The target was the DUF6508 domain-containing protein from Nitriliruptor.

Target sequence: MSETIAGNTGYLGYTGGWAPVCALIEPLERDEPDAIQRLLREAHRSGLVTSFDWPTWMTGRGRELSGHPEQIAGATLEECRRLLVAHVRRDRFVTGHLRAMIDGGEVPTILRRAAELTGNA

Starting minibinder sequence: QLPLLAVMDENGNVVSVRALSEVRLSPNTRSFTFEYEGDTYQVTLSKKDPVREVTLKDGKKVKVGLVGDNL

Structure prediction before any mutation:
């Protein structure tokens, strides 16, 4: 009982956890036909997509992370979540944004860091 | 508490994030007006169209959407 409570799974304070989303890294990189829709579905189902002031956050801490893979490699799990959500939400405004962030490597980088932090690597 | 309005230009640059004074709510819609560069625009957003393109008086286009809302 105590080992389960003592965080043997890392930081998984969210409903659903990160595992289903992180499993999509290779499908996304291979550009599988439905991979983006699966990412959106699993991120929502896992409780990762929440409302917050992502445009403002992206002018501050998000700016230090986005476009800087070495910074993302050191990000916290919450920073990974926020950056992922910022890209998911921005995609509503800018057609093709999420695909560009996947093709450019940023989304896979976020997910690999989150996988490392949650033991899903 | 009312959501923020994000206004984004055609290139994806956020040109404004501002508080709204009034939003008409239903489970699936949000209706409001906003002022931009001296002109007033009325917008209705829905779950199907949570971001709407608005043609400004000068002919330029922006996209508007709510931030911090469950729509």
């Amino acid at each position: 009982m105590s080992e389960t409570i003592a965080g043997n799974t890392g930081y998984l304070g969210y409903t659903g956890g990160w595992a289903p989303v992180c499993a999509l890294i290779e499908p996304l990189e291979r550009d599988e036909p439905d991979a983006i829709q699966r990412l959106l579905r699993e991120a929502h189902r896992s409780g990762l997509v929440t409302s917050f002031d992502w445009p403002t956050w992206m002018t501050g801490r998000g700016r230090e992370l986005s476009g800087h893979p070495e910074q993302i490699a050191g990000a916290t799990l919450e920073e990974c979540r926020r950056l992922l959500v910022a890209h998911v939400r921005r995609d509503r405004f800018v057609t093709g944004h999420l695909r560009a962030m996947i093709d450019g490597g940023e989304v896979p980088t976020i997910l690999r860091r989150a996988a490392e932090l949650t033991g899903n690597a | 508490q009312l959501p923020l309005l994000a206004v984004m230009d055609e290139n994806g640059n956020v040109v404004s994030v501002r508080a709204l004074s009034e939003v008409r709510l239903s489970p699936n819609t949000r209706s409001f007006t906003f002022e931009y560069e001296g002109d007033t625009y009325q917008v209705t957003l829905s779950k199907k169209d949570p971001v709407r393109e608005v043609t400004l008086k000068d002919g330029k286009k922006v996209k508007v959407g709510l931030v911090g809302d469950n729509l």

The structures and the changes in binding described here were all computed, and none was checked by experiment.

## Variant 1

The paired binder substitutions P50D and V51M made predicted binding far weaker than in the starting design. Both lay in a loop, where Pro50 had rested against the target's Arg92, and Val51 against its Arg92 and Phe93. The variant could not be placed reliably on the target. A rigid proline and a compact valine may have suited this surface, but the two effects could not be separated, and neither substitution was kept.

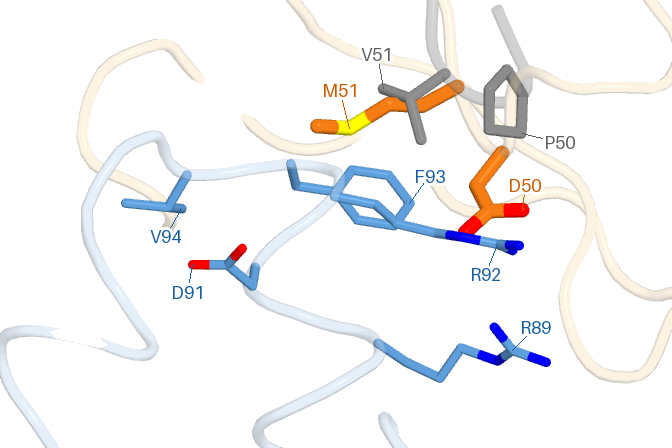
P50D and V51M laid onto the earlier pose, with old side chains in gray, new ones in orange and target residues, including Arg92 and Phe93, in blue. The close-ups each come from a single predicted structure, whose polar contacts are dashed; only those that persist from model to model count as bonds in the text.

## Variant 2

N70K left predicted binding essentially unchanged. The binder's Asn70, in the C-terminal loop, only grazed the target's Ser51, as did the lysine. So marginal a contact apparently tolerated a longer, charged side chain. The starting design was retained.

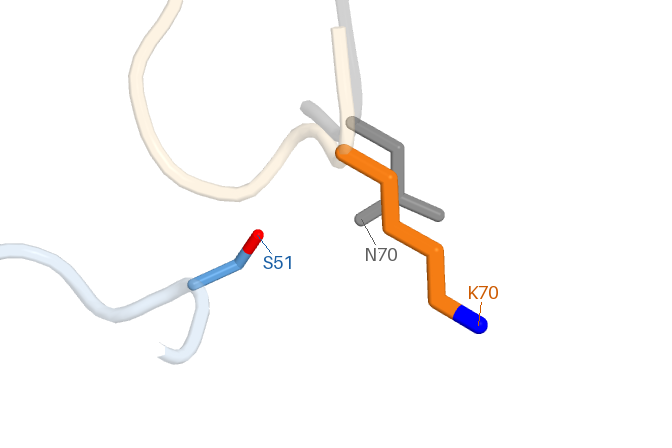
N70K beside the target's Ser51.

## Variant 3

G65M was strongly disfavored by the calculation and was dropped. Gly65, on the binder's seventh strand, had made only a glancing contact with the target's Phe93, and with methionine no dependable binding mode emerged. Although methionine often pairs well with aromatic rings, the absence of a side chain here may have left room that Phe93 needed.

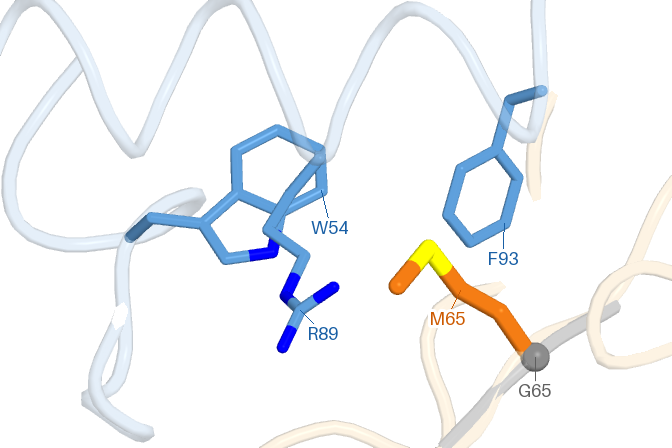
G65M superimposed on the earlier pose, with the target's Trp54, Arg89 and Phe93.

## Variant 4

V51N underperformed in silico by a wide margin and was discarded. The binder's Val51 had offered a nonpolar surface to the target's Arg92 and Phe93, whereas the asparagine variant gave no credible complex. With Pro50 intact, this showed that changing the valine alone could unsettle the model, possibly because an amide of different shape could not reproduce its fit.

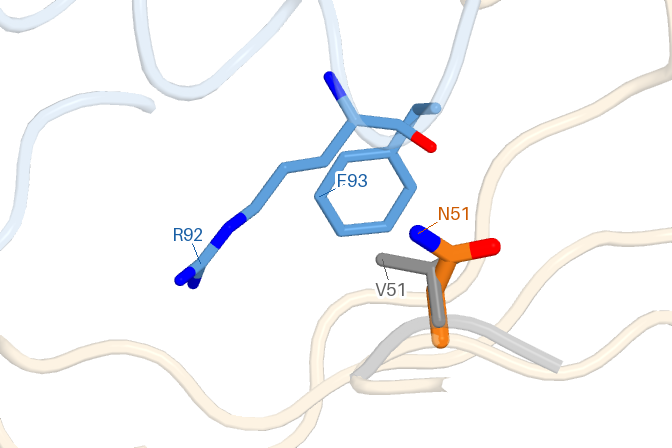
V51N superimposed on the earlier pose, near the target's Arg92 and Phe93.

## Variant 5

With K63L, predicted binding was much weaker. Lys63, on the binder's seventh strand, had both lain against the target's Phe93 and formed a hydrogen bond to its backbone. Leucine offered hydrocarbon but no side-chain donor, and the variant's position on the target became uncertain. The lysine's reach and terminal amine probably both mattered, and it was kept.

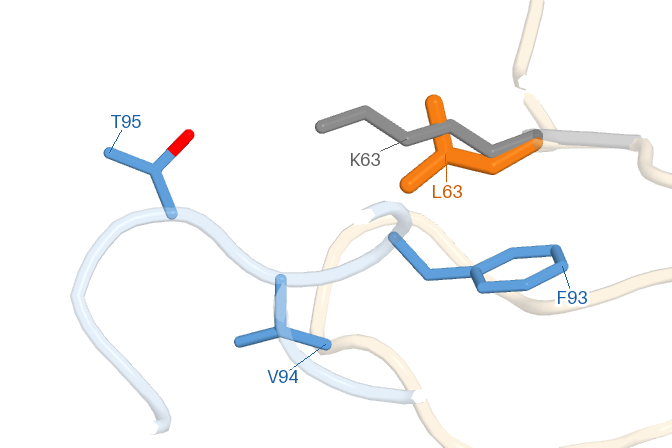
K63L laid onto the earlier pose, with the target's Phe93, Val94 and Thr95.

## Variant 6

The calculation heavily disfavored G65R, which was set aside. The binder's Gly65 had just brushed the target's Phe93, and arginine, like methionine, yielded no reliable complex. The similar results from a charged and a nonpolar side chain pointed to bulk as the shared problem, although repulsion from the target's Arg89 and Arg92 might have added to it.

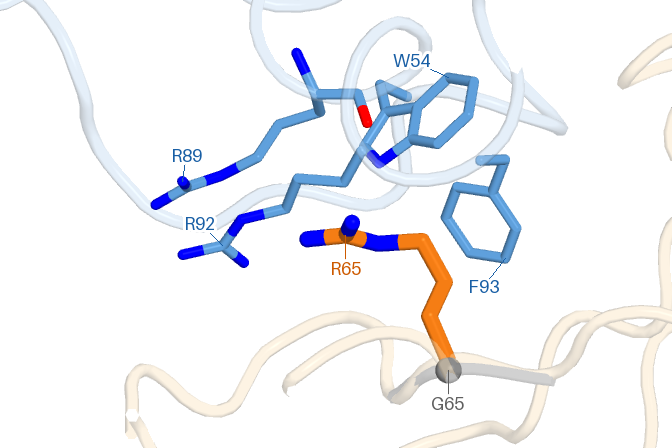
G65R overlaid on the earlier pose, with the target's Trp54, Arg89, Arg92 and Phe93.

## Variant 7

D49N outperformed the starting design in silico and became the best design so far. Neither aspartate nor asparagine at this binder loop position touched the target consistently, so the contacts did not explain the gain. Removing a negative charge may have acted indirectly on the loop carrying the binder's Pro50 and Val51.

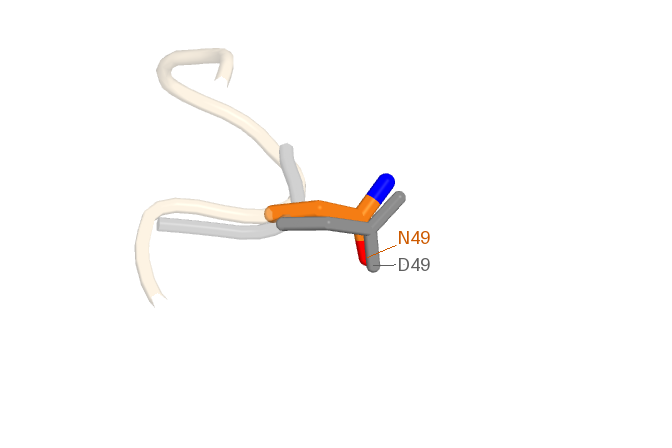
D49N, with no target residue near enough to be shown.

## Variant 8

V51I gave far weaker predicted binding than the best design so far and was not adopted. The binder's Val51 had nestled against the target's Arg92 and Phe93, but the isoleucine variant had no well-defined placement. Isoleucine retains valine's branching and nonpolar character and adds just one carbon, which suggested that the site demanded a precise size and shape.

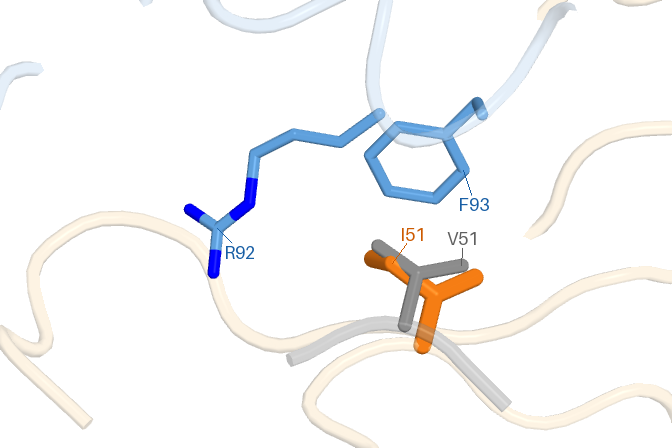
V51I near the target's Arg92 and Phe93.

## Variant 9

V15T was strongly favored by the calculation and was carried forward with D49N as the best design so far. Val15, on the binder's second strand, had made no persistent contact with the target, and threonine only skimmed the target's Pro55. The larger changes involved its neighbors. The binder's Val14 gained contact with the target's Trp54, and its Ser16 formed a hydrogen bond to the target's Asp53, while its Val17 lost contact with Pro55. Exchanging a methyl group for a hydroxyl preserved the branched shape that suits a strand, and seemed to help by reseating this strand on the target.

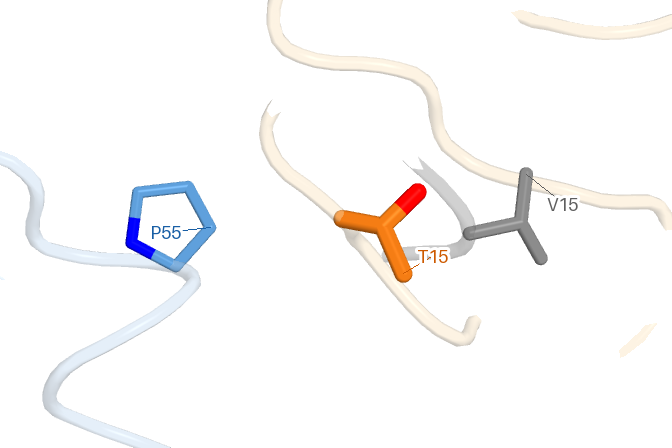
V15T beside the target's Pro55, with the old binder laid onto the new pose.

## Variant 10

Predicted binding fell sharply with N70V, and the substitution was rejected. In the best design so far, the binder's Asn70 formed a hydrogen bond to the target's Ser51. Valine could not supply that bond and made no lasting contact, and the binder moved on the target. Lysine had been tolerated earlier, when the contact was marginal, so this position seemed to prefer a polar side chain without strictly requiring asparagine.

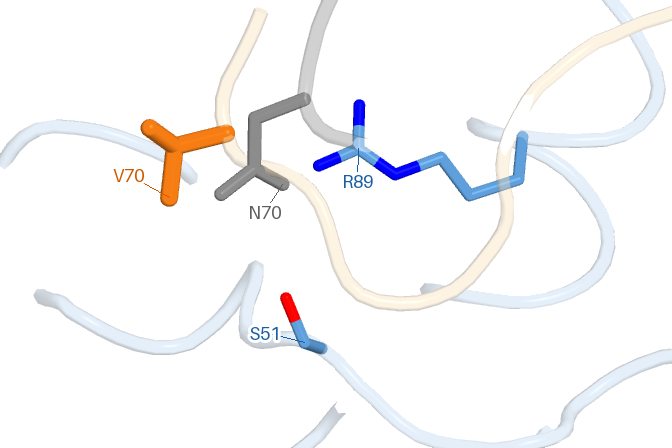
N70V with the target's Ser51 and Arg89.

## Variant 11

V51I, now made in the design carrying V15T, again underperformed markedly in silico and was left out. Where the binder's Val51 had contacted the target's Arg92 and Phe93, isoleucine lost Phe93 and scarcely reached Arg92, and the binder settled in a different position. This supported the inference that even slightly more bulk disturbed a close fit.

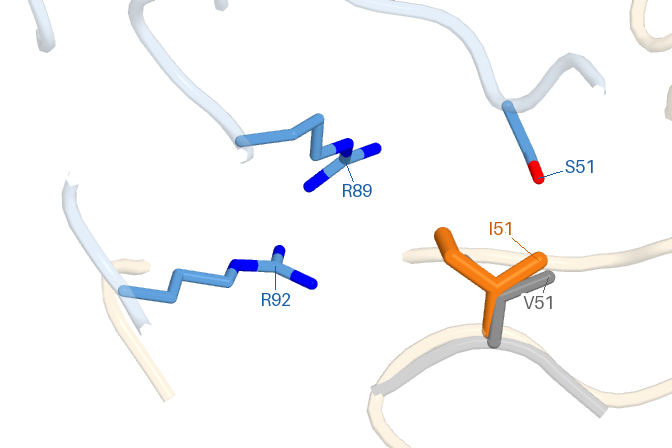
V51I with the target's Ser51, Arg89 and Arg92, the old binder being laid onto the new pose.

## Variant 12

M8A weakened predicted binding, so methionine was retained. Met8, on the binder's first strand, had spanned the target's Phe93 and Val94, whereas alanine reached only Phe93. The second strand also rearranged. The binder lost the hydrogen bond from its Gly12 backbone to the target's Arg90, along with the contacts of its Val14 with Trp54 and its Ser16 with Asp53. A new hydrogen bond from the binder's Asn13 to Arg90 and renewed contact of its Val17 with Pro55 did not compensate. The long methionine probably both covered nonpolar surface and helped position the adjacent strand.

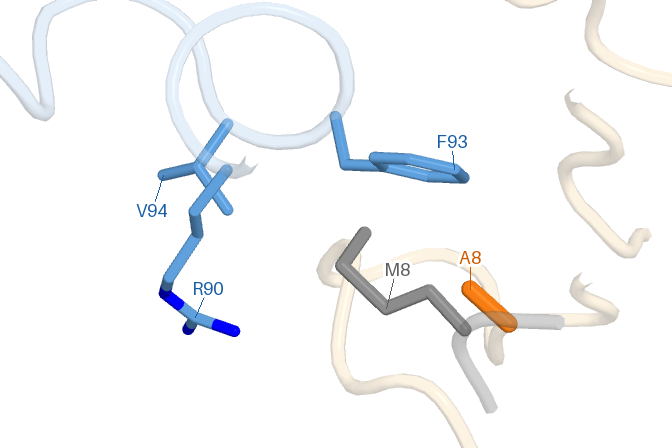
M8A with the target's Arg90, Phe93 and Val94.

## Variant 13

Together, V51D and G68K were strongly disfavored by the calculation, and neither was kept. Unlike the binder's Val51, aspartate lost the target's Phe93 and only grazed Arg92, forming no salt bridge despite the opposite charges. In the binder's C-terminal loop, Lys68 lay against the target's Ser51, which Gly68 had hardly reached. The binder's Ser16 also gained contact with the target's Pro55, and its Asp69 met the target's Arg89 in a salt bridge. Loss of the valine's fit plausibly outweighed these additions, although the effect of G68K alone was unknown.

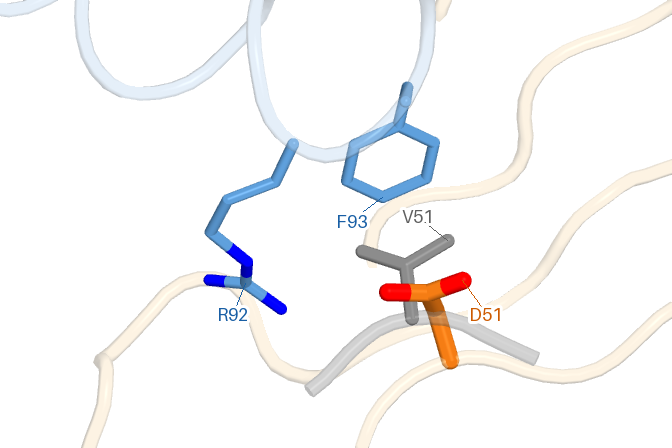
V51D near the target's Arg92 and Phe93.

## Variant 14

Combining P50L with K63E produced much weaker predicted binding, and the pair was discarded. The binder's Pro50 had leaned on the target's Arg92, and its Lys63 had engaged both the side chain and backbone of the target's Phe93. No trustworthy complex was obtained. Glutamate, like leucine earlier, could not replace lysine as a hydrogen-bond donor, but removing proline's constraint on the loop may also have contributed.

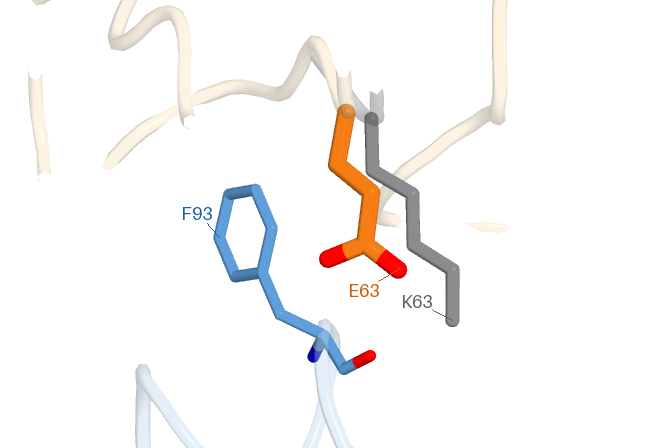
K63E laid onto the earlier pose, beside the target's Phe93.

## Variant 15

The variant with K63Y and V67S greatly underperformed the best design so far in silico and was not pursued. It replaced the binder's Lys63, hydrogen-bonded to the target's Phe93 backbone, and its loop residue Val67, which sat against the target's Pro55. The resulting binding mode was unresolved. A rigid tyrosine may have been unable to put its hydroxyl where the flexible lysine put its amine, and serine offered little nonpolar surface to the proline ring. Either could have been responsible.

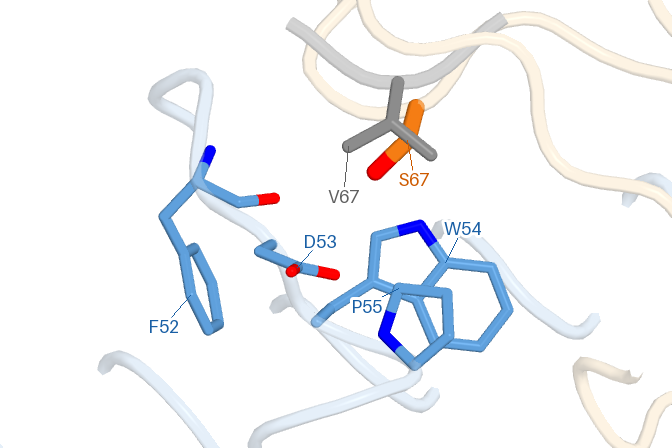
V67S superimposed on the earlier pose, with the target's Phe52, Asp53, Trp54 and Pro55.

## Variant 16

L71I made no appreciable difference to predicted binding, and leucine stayed. The binder's terminal Leu71 had only a slight contact with the target's Arg92, and isoleucine had no consistent contact. The binder's Asp69 gained a salt bridge with the target's Arg89, without net benefit. The terminal side chain thus appeared to contribute little.

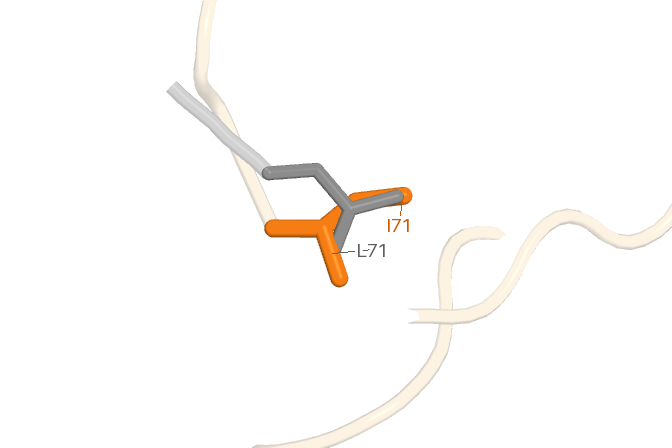
L71I, with no target residue within drawing range.

## Variant 17

L4R combined with T15V was disfavored by the calculation and was not carried forward. On the binder's first strand, Leu4 had rested on the target's Asp53, and arginine converted this contact into a salt bridge. The binder's residue 15 only brushed the target's Pro55 as either threonine or valine. The binder's Asp69 backbone gained a hydrogen bond to the target's Ser51, while its Ala6 lost contact with the target's Phe93. Because T15V undid an earlier large predicted gain, the reversion could have accounted for the decline, leaving the value of the salt bridge unsettled.

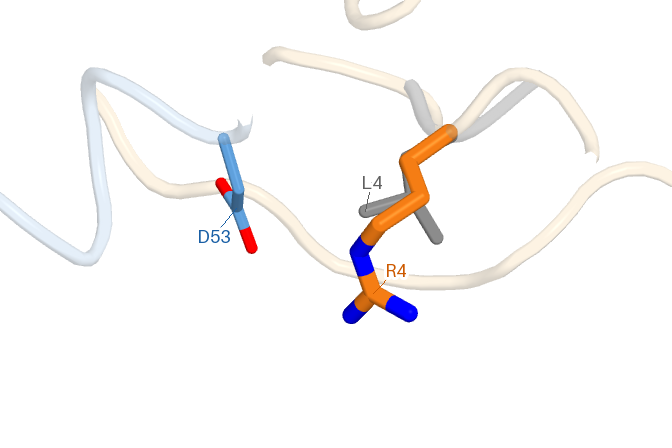
L4R beside the target's Asp53.

## Variant 18

Q42P and K60R together strengthened predicted binding, and both were kept. The positions lay on the binder's fifth and seventh strands, respectively, and neither made sustained contact with the target before or after. Elsewhere, the binder's Met8 gained contact with the target's Arg90, and its Asp69 formed a salt bridge with the target's Arg89. That bridge had appeared before without a gain, so it was unlikely to be the whole explanation. The effect was presumably indirect and could not be assigned to either substitution.

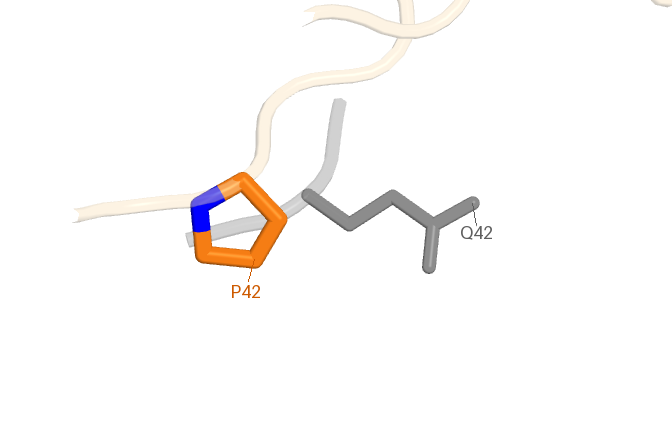
Q42P, with no target residue close enough to appear.

## Final design and target preferences

The best design overall was variant 18, carrying V15T, Q42P, D49N and K60R. It had a confidently modelled interface and far stronger predicted binding than the starting design.

Final minibinder sequence: QLPLLAVMDENGNVTSVRALSEVRLSPNTRSFTFEYEGDTYPVTLSKKNPVREVTLKDGRKVKVGLVGDNL

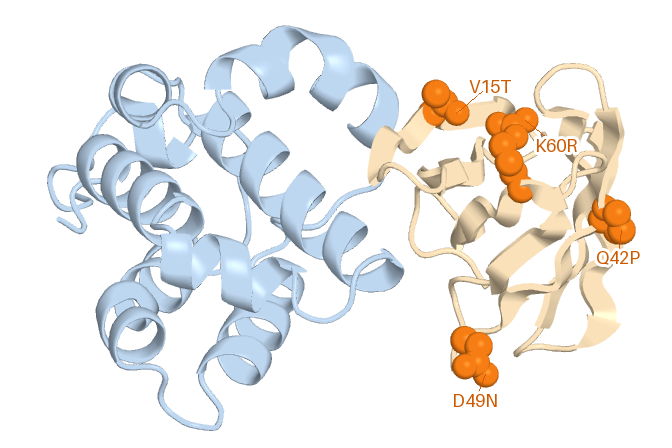
The final complex, with the target in pale blue, the binder in pale orange and side chains differing from the start as orange spheres.

The predictions favored a closely fitted surface around the target's Phe93, formed by the binder's Ala6, Met8, Val51 and Lys63. They favored a long nonpolar side chain at binder position 8, reaching the target's Arg90 and Val94 as well, and valine specifically at 51, against Arg92 and Phe93. They also favored lysine at 63, donating to the Phe93 backbone, and glycine over long side chains at 65.

On the neighboring patch, the favored design placed its Val14 against the target's Trp54 and Pro55, its Val67 against Pro55 and its Leu4 against Asp53. Polar contacts completed the interface: the binder's Ser16 to the target's Asp53, its Gly12 backbone to Arg90, and its acidic Asp69 to Arg89 and Arg92. None of these binder residues was changed on its own, so their individual importance remained uncertain.

The calculations argued against larger or polar residues at binder position 51, replacing Lys63, bulk at 65, shortening Met8 and a nonpolar valine at 70. An added salt bridge was no assurance of stronger predicted binding. What they favored was preserving the fit around Phe93 while adjusting residues with little or no direct contact, most clearly with threonine at 15 and asparagine at 49.